Side-chain substitutions in a nanobody against a restriction enzyme domain protein

The target was a type I restriction enzyme R protein N-terminal domain-containing protein from Bacillota: MSVLRNFEYYKEEIELALIQNAGVEIELYSIVASMIRESQNTSPLSIRDVSARRKSDISMKFYGQAGFPDFVVLAREKDSNAKLYGCIEVKMPTVSLDGNDEQLNGHIQSFKKVLYTNGIRWIFFENDIKNVLFDIELGDINKSQILWKSQKYWDDLLRCMDQIKWDL

The starting binder was a nanobody of 119 residues: EVQLLESGGGEVQPGGSLRLSCAASGFFFPAFPMSWYRQAPGKQREWVSHIESDGSTKYAESVKGRFTISRDNAKNTLYLQMSSLRAEDTAVYYCARLRPGSKPRGAVWGQGTLVTVKP

This is the structural model for those sequences.
Amino acid sequence: MSVLRNFEYYKEEIELALIQNAGVEIELYSIVASMIRESQNTSPLSIRDVSARRKSDISMKFYGQAGFPDFVVLAREKDSNAKLYGCIEVKMPTVSLDGNDEQLNGHIQSFKKVLYTNGIRWIFFENDIKNVLFDIELGDINKSQILWKSQKYWDDLLRCMDQIKWDL
Amino acid sequence: EVQLLESGGGEVQPGGSLRLSCAASGFFFPAFPMSWYRQAPGKQREWVSHIESDGSTKYAESVKGRFTISRDNAKNTLYLQMSSLRAEDTAVYYCARLRPGSKPRGAVWGQGTLVTVKP
Repeated sequence: MSVLRNFEYYKEEIELALIQNAGVEIELYSIVASMIRESQNTSPLSIRDVSARRKSDISMKFYGQAGFPDFVVLAREKDSNAKLYGCIEVKMPTVSLDGNDEQLNGHIQSFKKVLYTNGIRWIFFENDIKNVLFDIELGDINKSQILWKSQKYWDDLLRCMDQIKWDL
Repeated sequence: EVQLLESGGGEVQPGGSLRLSCAASGFFFPAFPMSWYRQAPGKQREWVSHIESDGSTKYAESVKGRFTISRDNAKNTLYLQMSSLRAEDTAVYYCARLRPGSKPRGAVWGQGTLVTVKP
């Protein structure tokens, strides 16, 4: 199954989610999670959806300055105290990732390594909101219509995601 | 950390040539559009040349035909080959990493390298 590391399939899934289900954010979670889990550098990692967690003794380790992120990135160990490497925050495709997002800054301060995306643009921060290791825009969106860029930008995204050093 | 380090500046006679380099580290250089800017004493920083991640280039009218921007993605290095230099090219030259869409807001800047074209 060529799945979500194929640009044509990816584009179609984002567009279908926008058209058929009004771009509900949870539709993007499965797309984003699959992209990350299929990355070459994720084999030593466990990626957990914590977007619906409530505070408890178990979940508090995933609760940062800005609350729970959408996903956390952990060591792939069968241990409830597995090391936490970072987080992933997902927005709807129609939400701009520009500007000074207090939630994003809070996640960066708490989790240090933050992959931030609306499915159209993918940004990776390390330690500081000004320390952007990659920022790739796959297209431009206007009122739920997307003008996609060329395959080259997709190929760059895949290379960037494969090079993230979560565990360092 | 994200770093840009320019080199290759110096003094040159009118009509001469220089090659500027910008060593990039701490980020995925091939994915970013890159630019050269310059700032003459008492003037605002001005755009000189731009290269996209796909290698396409643009130049300010004042340098067209005399300057060539290039990148070596394997070496994470941006270059500016300057020829037919004139006194008005005297400035501090800055390497810049831009946002998608080649926007200078949110750009990362190097510390600059001085080019002096003697009168």

The site comprised a target strand around L133 to E137, the loop leading into it, and a helix bearing K152, D156, R159, C160 and Q163. Of the binder's complementarity-determining regions (CDRs), CDR1 spanned strand and helix, CDR2 met the helix, and CDR3 lay against the strand and nearby loops. Residues are numbered sequentially along each chain, not by an antibody convention.

All structures were computer models, and every effect on binding was predicted from them rather than measured. Each trial altered the incumbent, the best design so far, and was compared with it.

Trial 1. The substitution R99F, in CDR3, was predicted to be damaging. The arginine had formed a salt bridge with target D98, despite lying near the like charge of target R121. Phenylalanine removed both attraction and repulsion, and the variant could not be placed reliably on the target. R99 was kept.

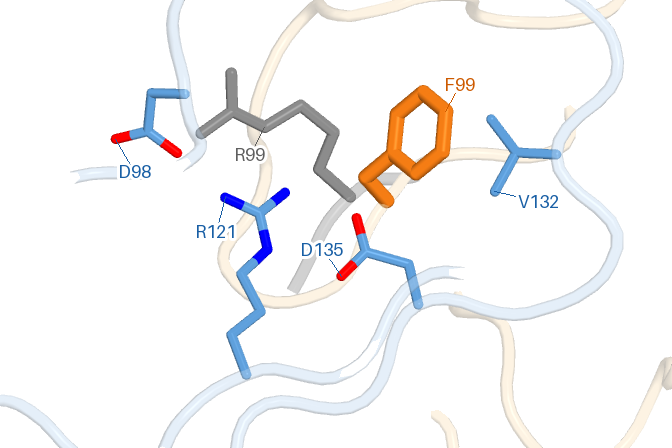
R99F beside target D98, R121, V132 and D135, with the old side chain gray, the new one orange and target residues blue. Here and below, any dashes link polar atoms that lie close in one sampled model; the text goes by what most predictions agree on, which may be fewer bonds.

Trial 2. Together, F28D in CDR1 and S53F in CDR2 scored below the incumbent. F28 had packed against target R159, C160 and Q163, while S53 had a backbone hydrogen bond with target K152. Charge in a packing site or added bulk in CDR2 could have been responsible, but the pair gave no dependable pose and was discarded.

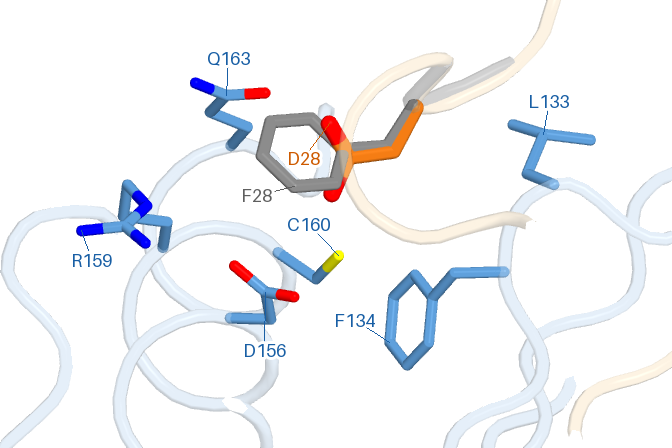
F28D laid onto the earlier design's pose, with target L133, R159, C160 and Q163.

Trial 3. For F32K, in CDR1, the predicted effect was negative. The ring had rested along target L133, F134 and D135. A flexible, charged lysine probably covered this strand less well, although its contacts remained uncertain. F32 stayed.

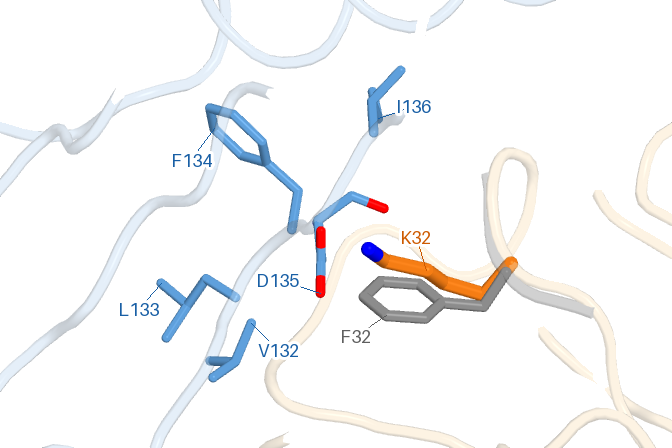
F32K laid onto the earlier design's pose, along target V132 to I136.

Trial 4. F28W was predicted to weaken binding. Besides packing on the helix, F28 had shared a backbone-to-backbone hydrogen bond with target L133. Tryptophan is also aromatic, but its larger ring may not have fitted between strand and helix. No reliable pose was available to check this, and F28 was retained.

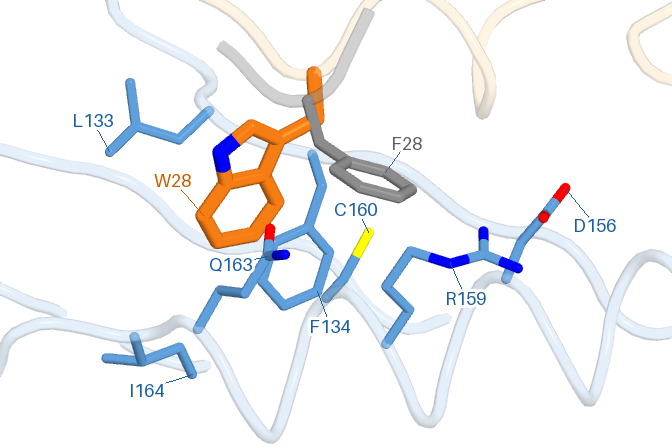
F28W among target L133, F134, C160, Q163 and I164.

Trial 5. The combination of S53L in CDR2 and R97L in CDR3 was predicted to be damaging. R97 had hydrogen-bonded to the backbone of target V132, which a leucine side chain cannot do, and S53 had met target K152. The variant's placement was unresolved, and neither substitution could be blamed alone. Both were dropped.

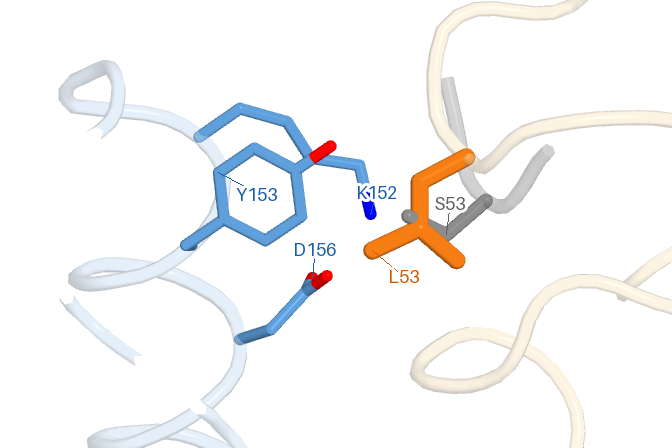
S53L laid onto the earlier design's pose, near target K152, Y153 and D156.

Trial 6. R99G scored below the incumbent and was set aside. Glycine offered target D98 no charged partner and may have loosened CDR3. The pose was uncertain, but the result suggested that the ring's bulk was not the whole problem in trial 1.

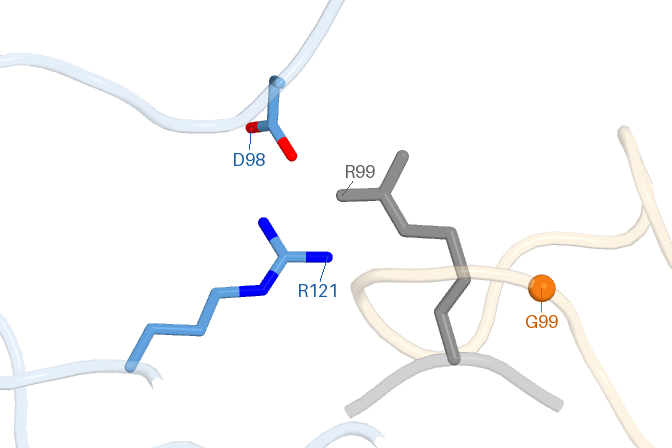
R99G with target D98 and R121.

Trial 7. The predicted effect of R99Q was negative, again without a trustworthy pose. Glutamine is polar but cannot form a salt bridge. Since aromatic, minimal and polar replacements had all fallen short, the positive charge or long reach of R99 probably mattered, and it remained.

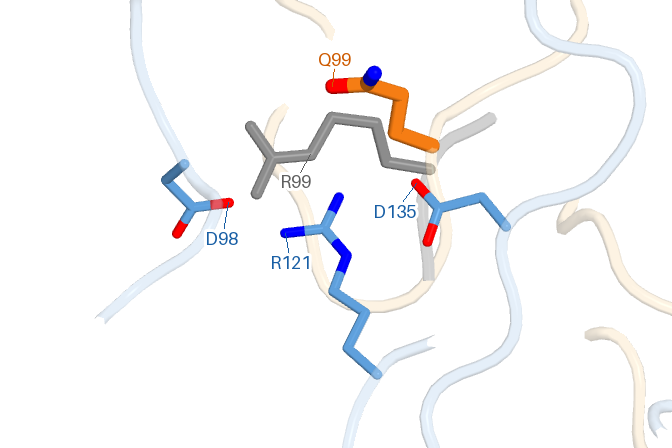
R99Q near target D98, R121 and D135.

Trial 8. F27V and F28A, both in CDR1, were jointly predicted to weaken binding. F27 had leaned on target L133 and F28 on the helix. Smaller side chains presumably buried less surface, though no clear binding mode emerged. The starting design was still the incumbent.

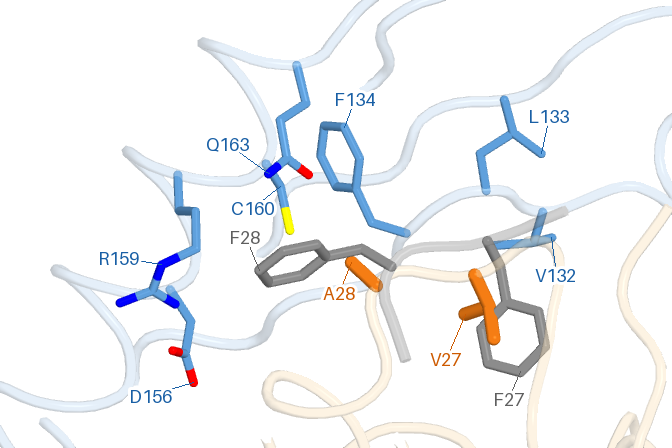
F27V and F28A with target L133, F134, R159, C160 and Q163.

Trial 9. G101R, in CDR3, was predicted to be highly advantageous. The glycine had made no consistent contact, whereas arginine packed on target E137 and formed salt bridges with E137 and D140. Binder R99 also exchanged its salt bridge with target D98 for one with D135. A long, positive side chain appeared to suit this acidic stretch, and the variant became the incumbent.

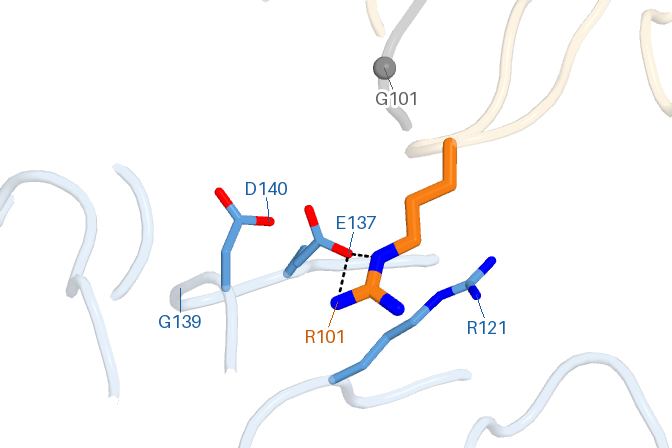
G101R with target R121, E137, G139 and D140, the old binder laid onto the new pose.

Trial 10. S53I scored below the new incumbent. Isoleucine packed on target D156 in place of the backbone hydrogen bond with K152. Binder F27 lost target L133, and binder F32 gained target V132 but lost D135. A bulky nonpolar group beside the charged helix may have displaced CDR1, and serine was kept.

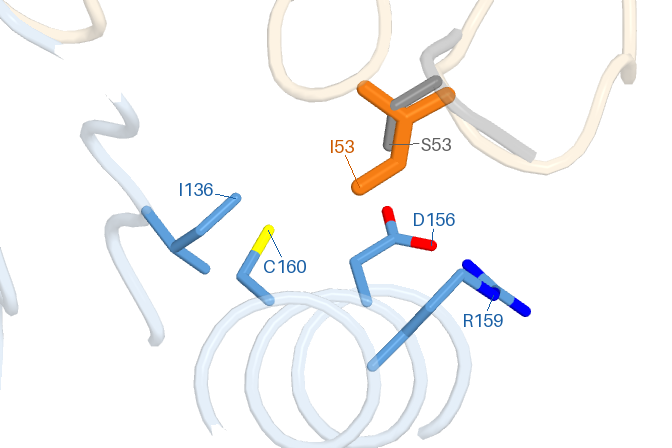
S53I with target I136, D156, R159 and C160, the old binder laid onto the new pose.

Trial 11. P30F, in CDR1, was predicted to strengthen binding greatly. Proline had only grazed target K152 and D156, but phenylalanine packed against D156, R159 and C160, and binder F28 gained contact with target F134. The ring probably covered previously unused helix surface, where even charged residues offer nonpolar carbons. F30 was carried forward with R101.

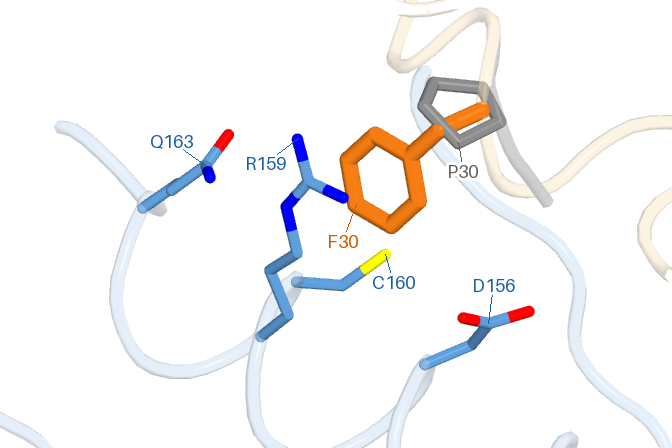
P30F beside target D156, R159, C160 and Q163.

Trial 12. P100A, in CDR3, had a negative predicted effect. Proline had lain against target D135 and E137, which alanine scarcely reached. The proline ring may also have stiffened the loop between the binder's R99 and R101. A new contact from framework V2 to target N131 did not compensate, so P100 stayed.

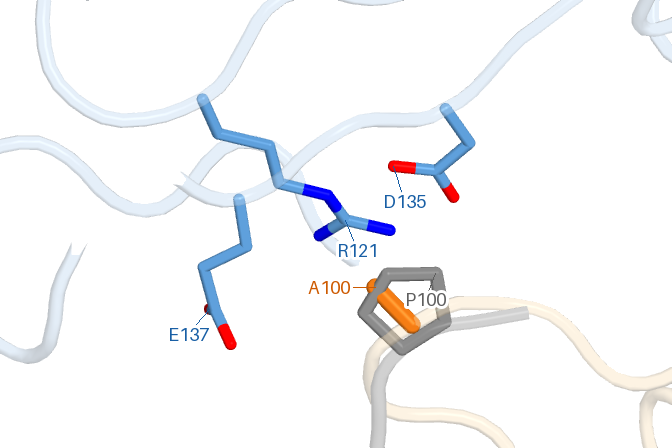
P100A with target R121, D135 and E137.

Trial 13. F28P was predicted to be damaging and was not adopted. Proline still touched target L133 and C160, but no longer F134 or Q163. The backbone hydrogen bond with L133 disappeared, consistent with proline's lack of an amide hydrogen, and binder F27 also lost its packing on that residue.

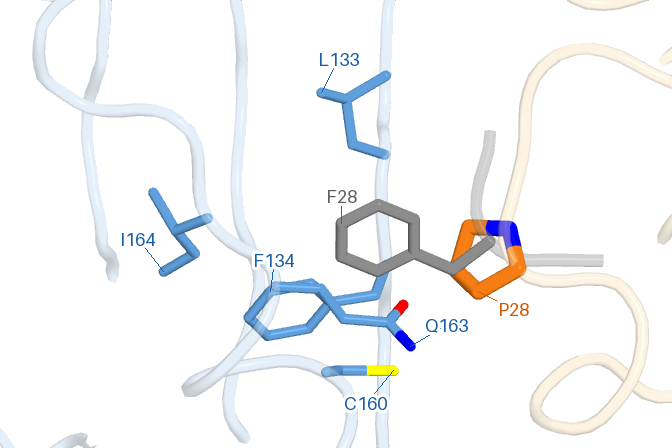
F28P among target L133, F134, C160, Q163 and I164.

Trial 14. F28L combined with F30I scored far below the incumbent. L28 preserved the backbone bond and packing partners of F28, whereas I30 kept target R159 but lost D156 and C160. Binder F27 left target L133, while binder F32 gained target V132. These contacts pointed to poorer coverage of the helix, although the trial did not separate the substitutions. Both phenylalanines were retained.

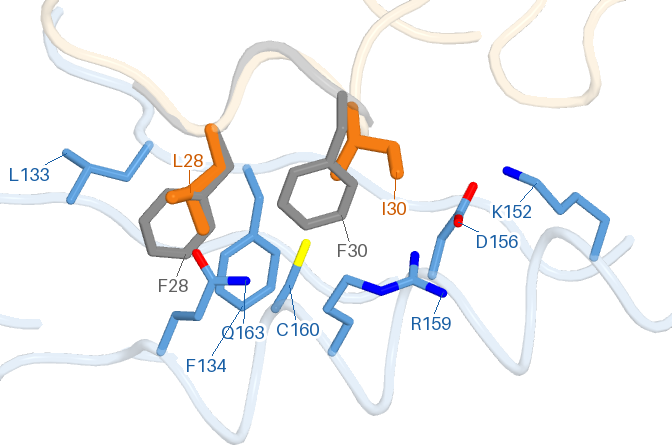
F28L and F30I with target L133, F134, D156, R159, C160 and Q163.

Trial 15. R97S was predicted to weaken binding severely. Serine lost the hydrogen bond to the backbone of target V132, and packing vanished between binder A31 and target I136 and between binder P100 and target E137. Neither a new salt bridge from binder R105 to target D101 nor the separation of binder R99 from target R121 made up the loss. R97, which probably steadied the wider interface, was kept.

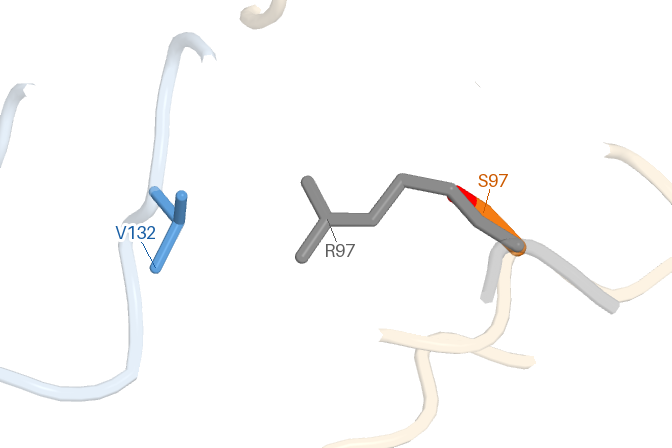
R97S beside target V132.

Trial 16. For K103G with P104E, both in CDR3, the predicted effect was positive. Neither position made lasting contact with the target before or after, so direct contacts did not explain the gain. Binder P100 acquired a backbone hydrogen bond with target R121, perhaps through a change in loop shape. The pair entered the incumbent together.

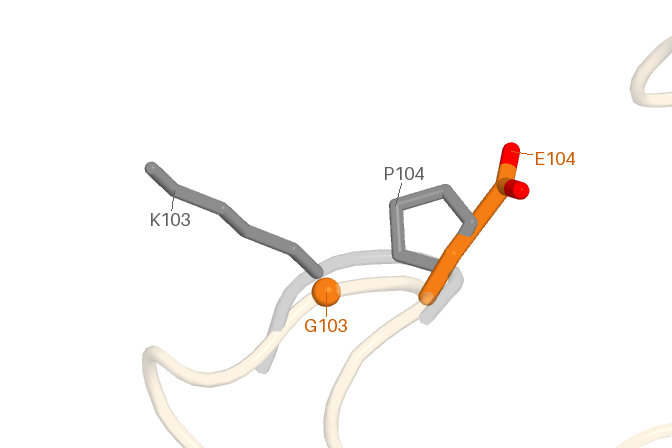
K103G and P104E, with no target residue close enough to be drawn.

Trial 17. F30N scored below the incumbent. Asparagine formed a hydrogen bond with target R159 but gave up the ring's packing on D156, R159 and C160. Broad coverage of the helix seemed to be worth more than this polar contact, and F30 remained.

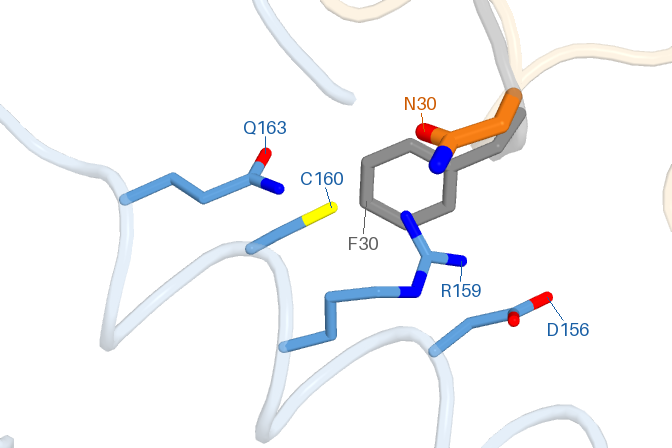
F30N near target D156, R159, C160 and Q163.

The best design overall came from trial 16 and carried P30F, G101R, K103G and P104E. It scored far above the start, and its interface was modelled with confidence.

Its sequence was: EVQLLESGGGEVQPGGSLRLSCAASGFFFFAFPMSWYRQAPGKQREWVSHIESDGSTKYAESVKGRFTISRDNAKNTLYLQMSSLRAEDTAVYYCARLRPRSGERGAVWGQGTLVTVKP

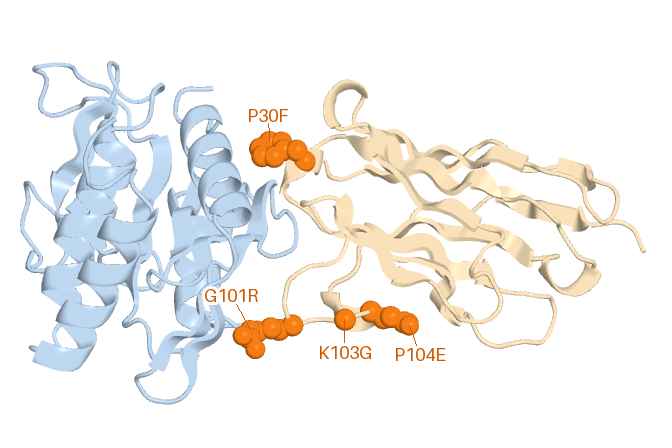
The whole final complex, with the target pale blue, the binder pale orange and side chains that differ from the start as orange spheres.

Against this target, the predictions favored an aromatic CDR1: binder F27 and F32 along the strand at L133, F28 between strand and helix with its backbone bonded to target L133, and F30 across target D156, R159 and C160. In CDR2 they favored a small polar residue at position 53, where serine finally hydrogen-bonded to target D156. In CDR3 they favored long, positive side chains, with R97 reaching the backbone of target V132, R99 pairing with target D135, and R101 with target E137 and D140. Binder P100 supplied packing between these charges, and G103 with E104 appeared to help indirectly. The changes to avoid were replacing R97 or R99 with neutral residues, shrinking P100, putting nonpolar bulk at position 53, and exchanging the contacting phenylalanines for smaller or polar residues or, at position 28, for tryptophan.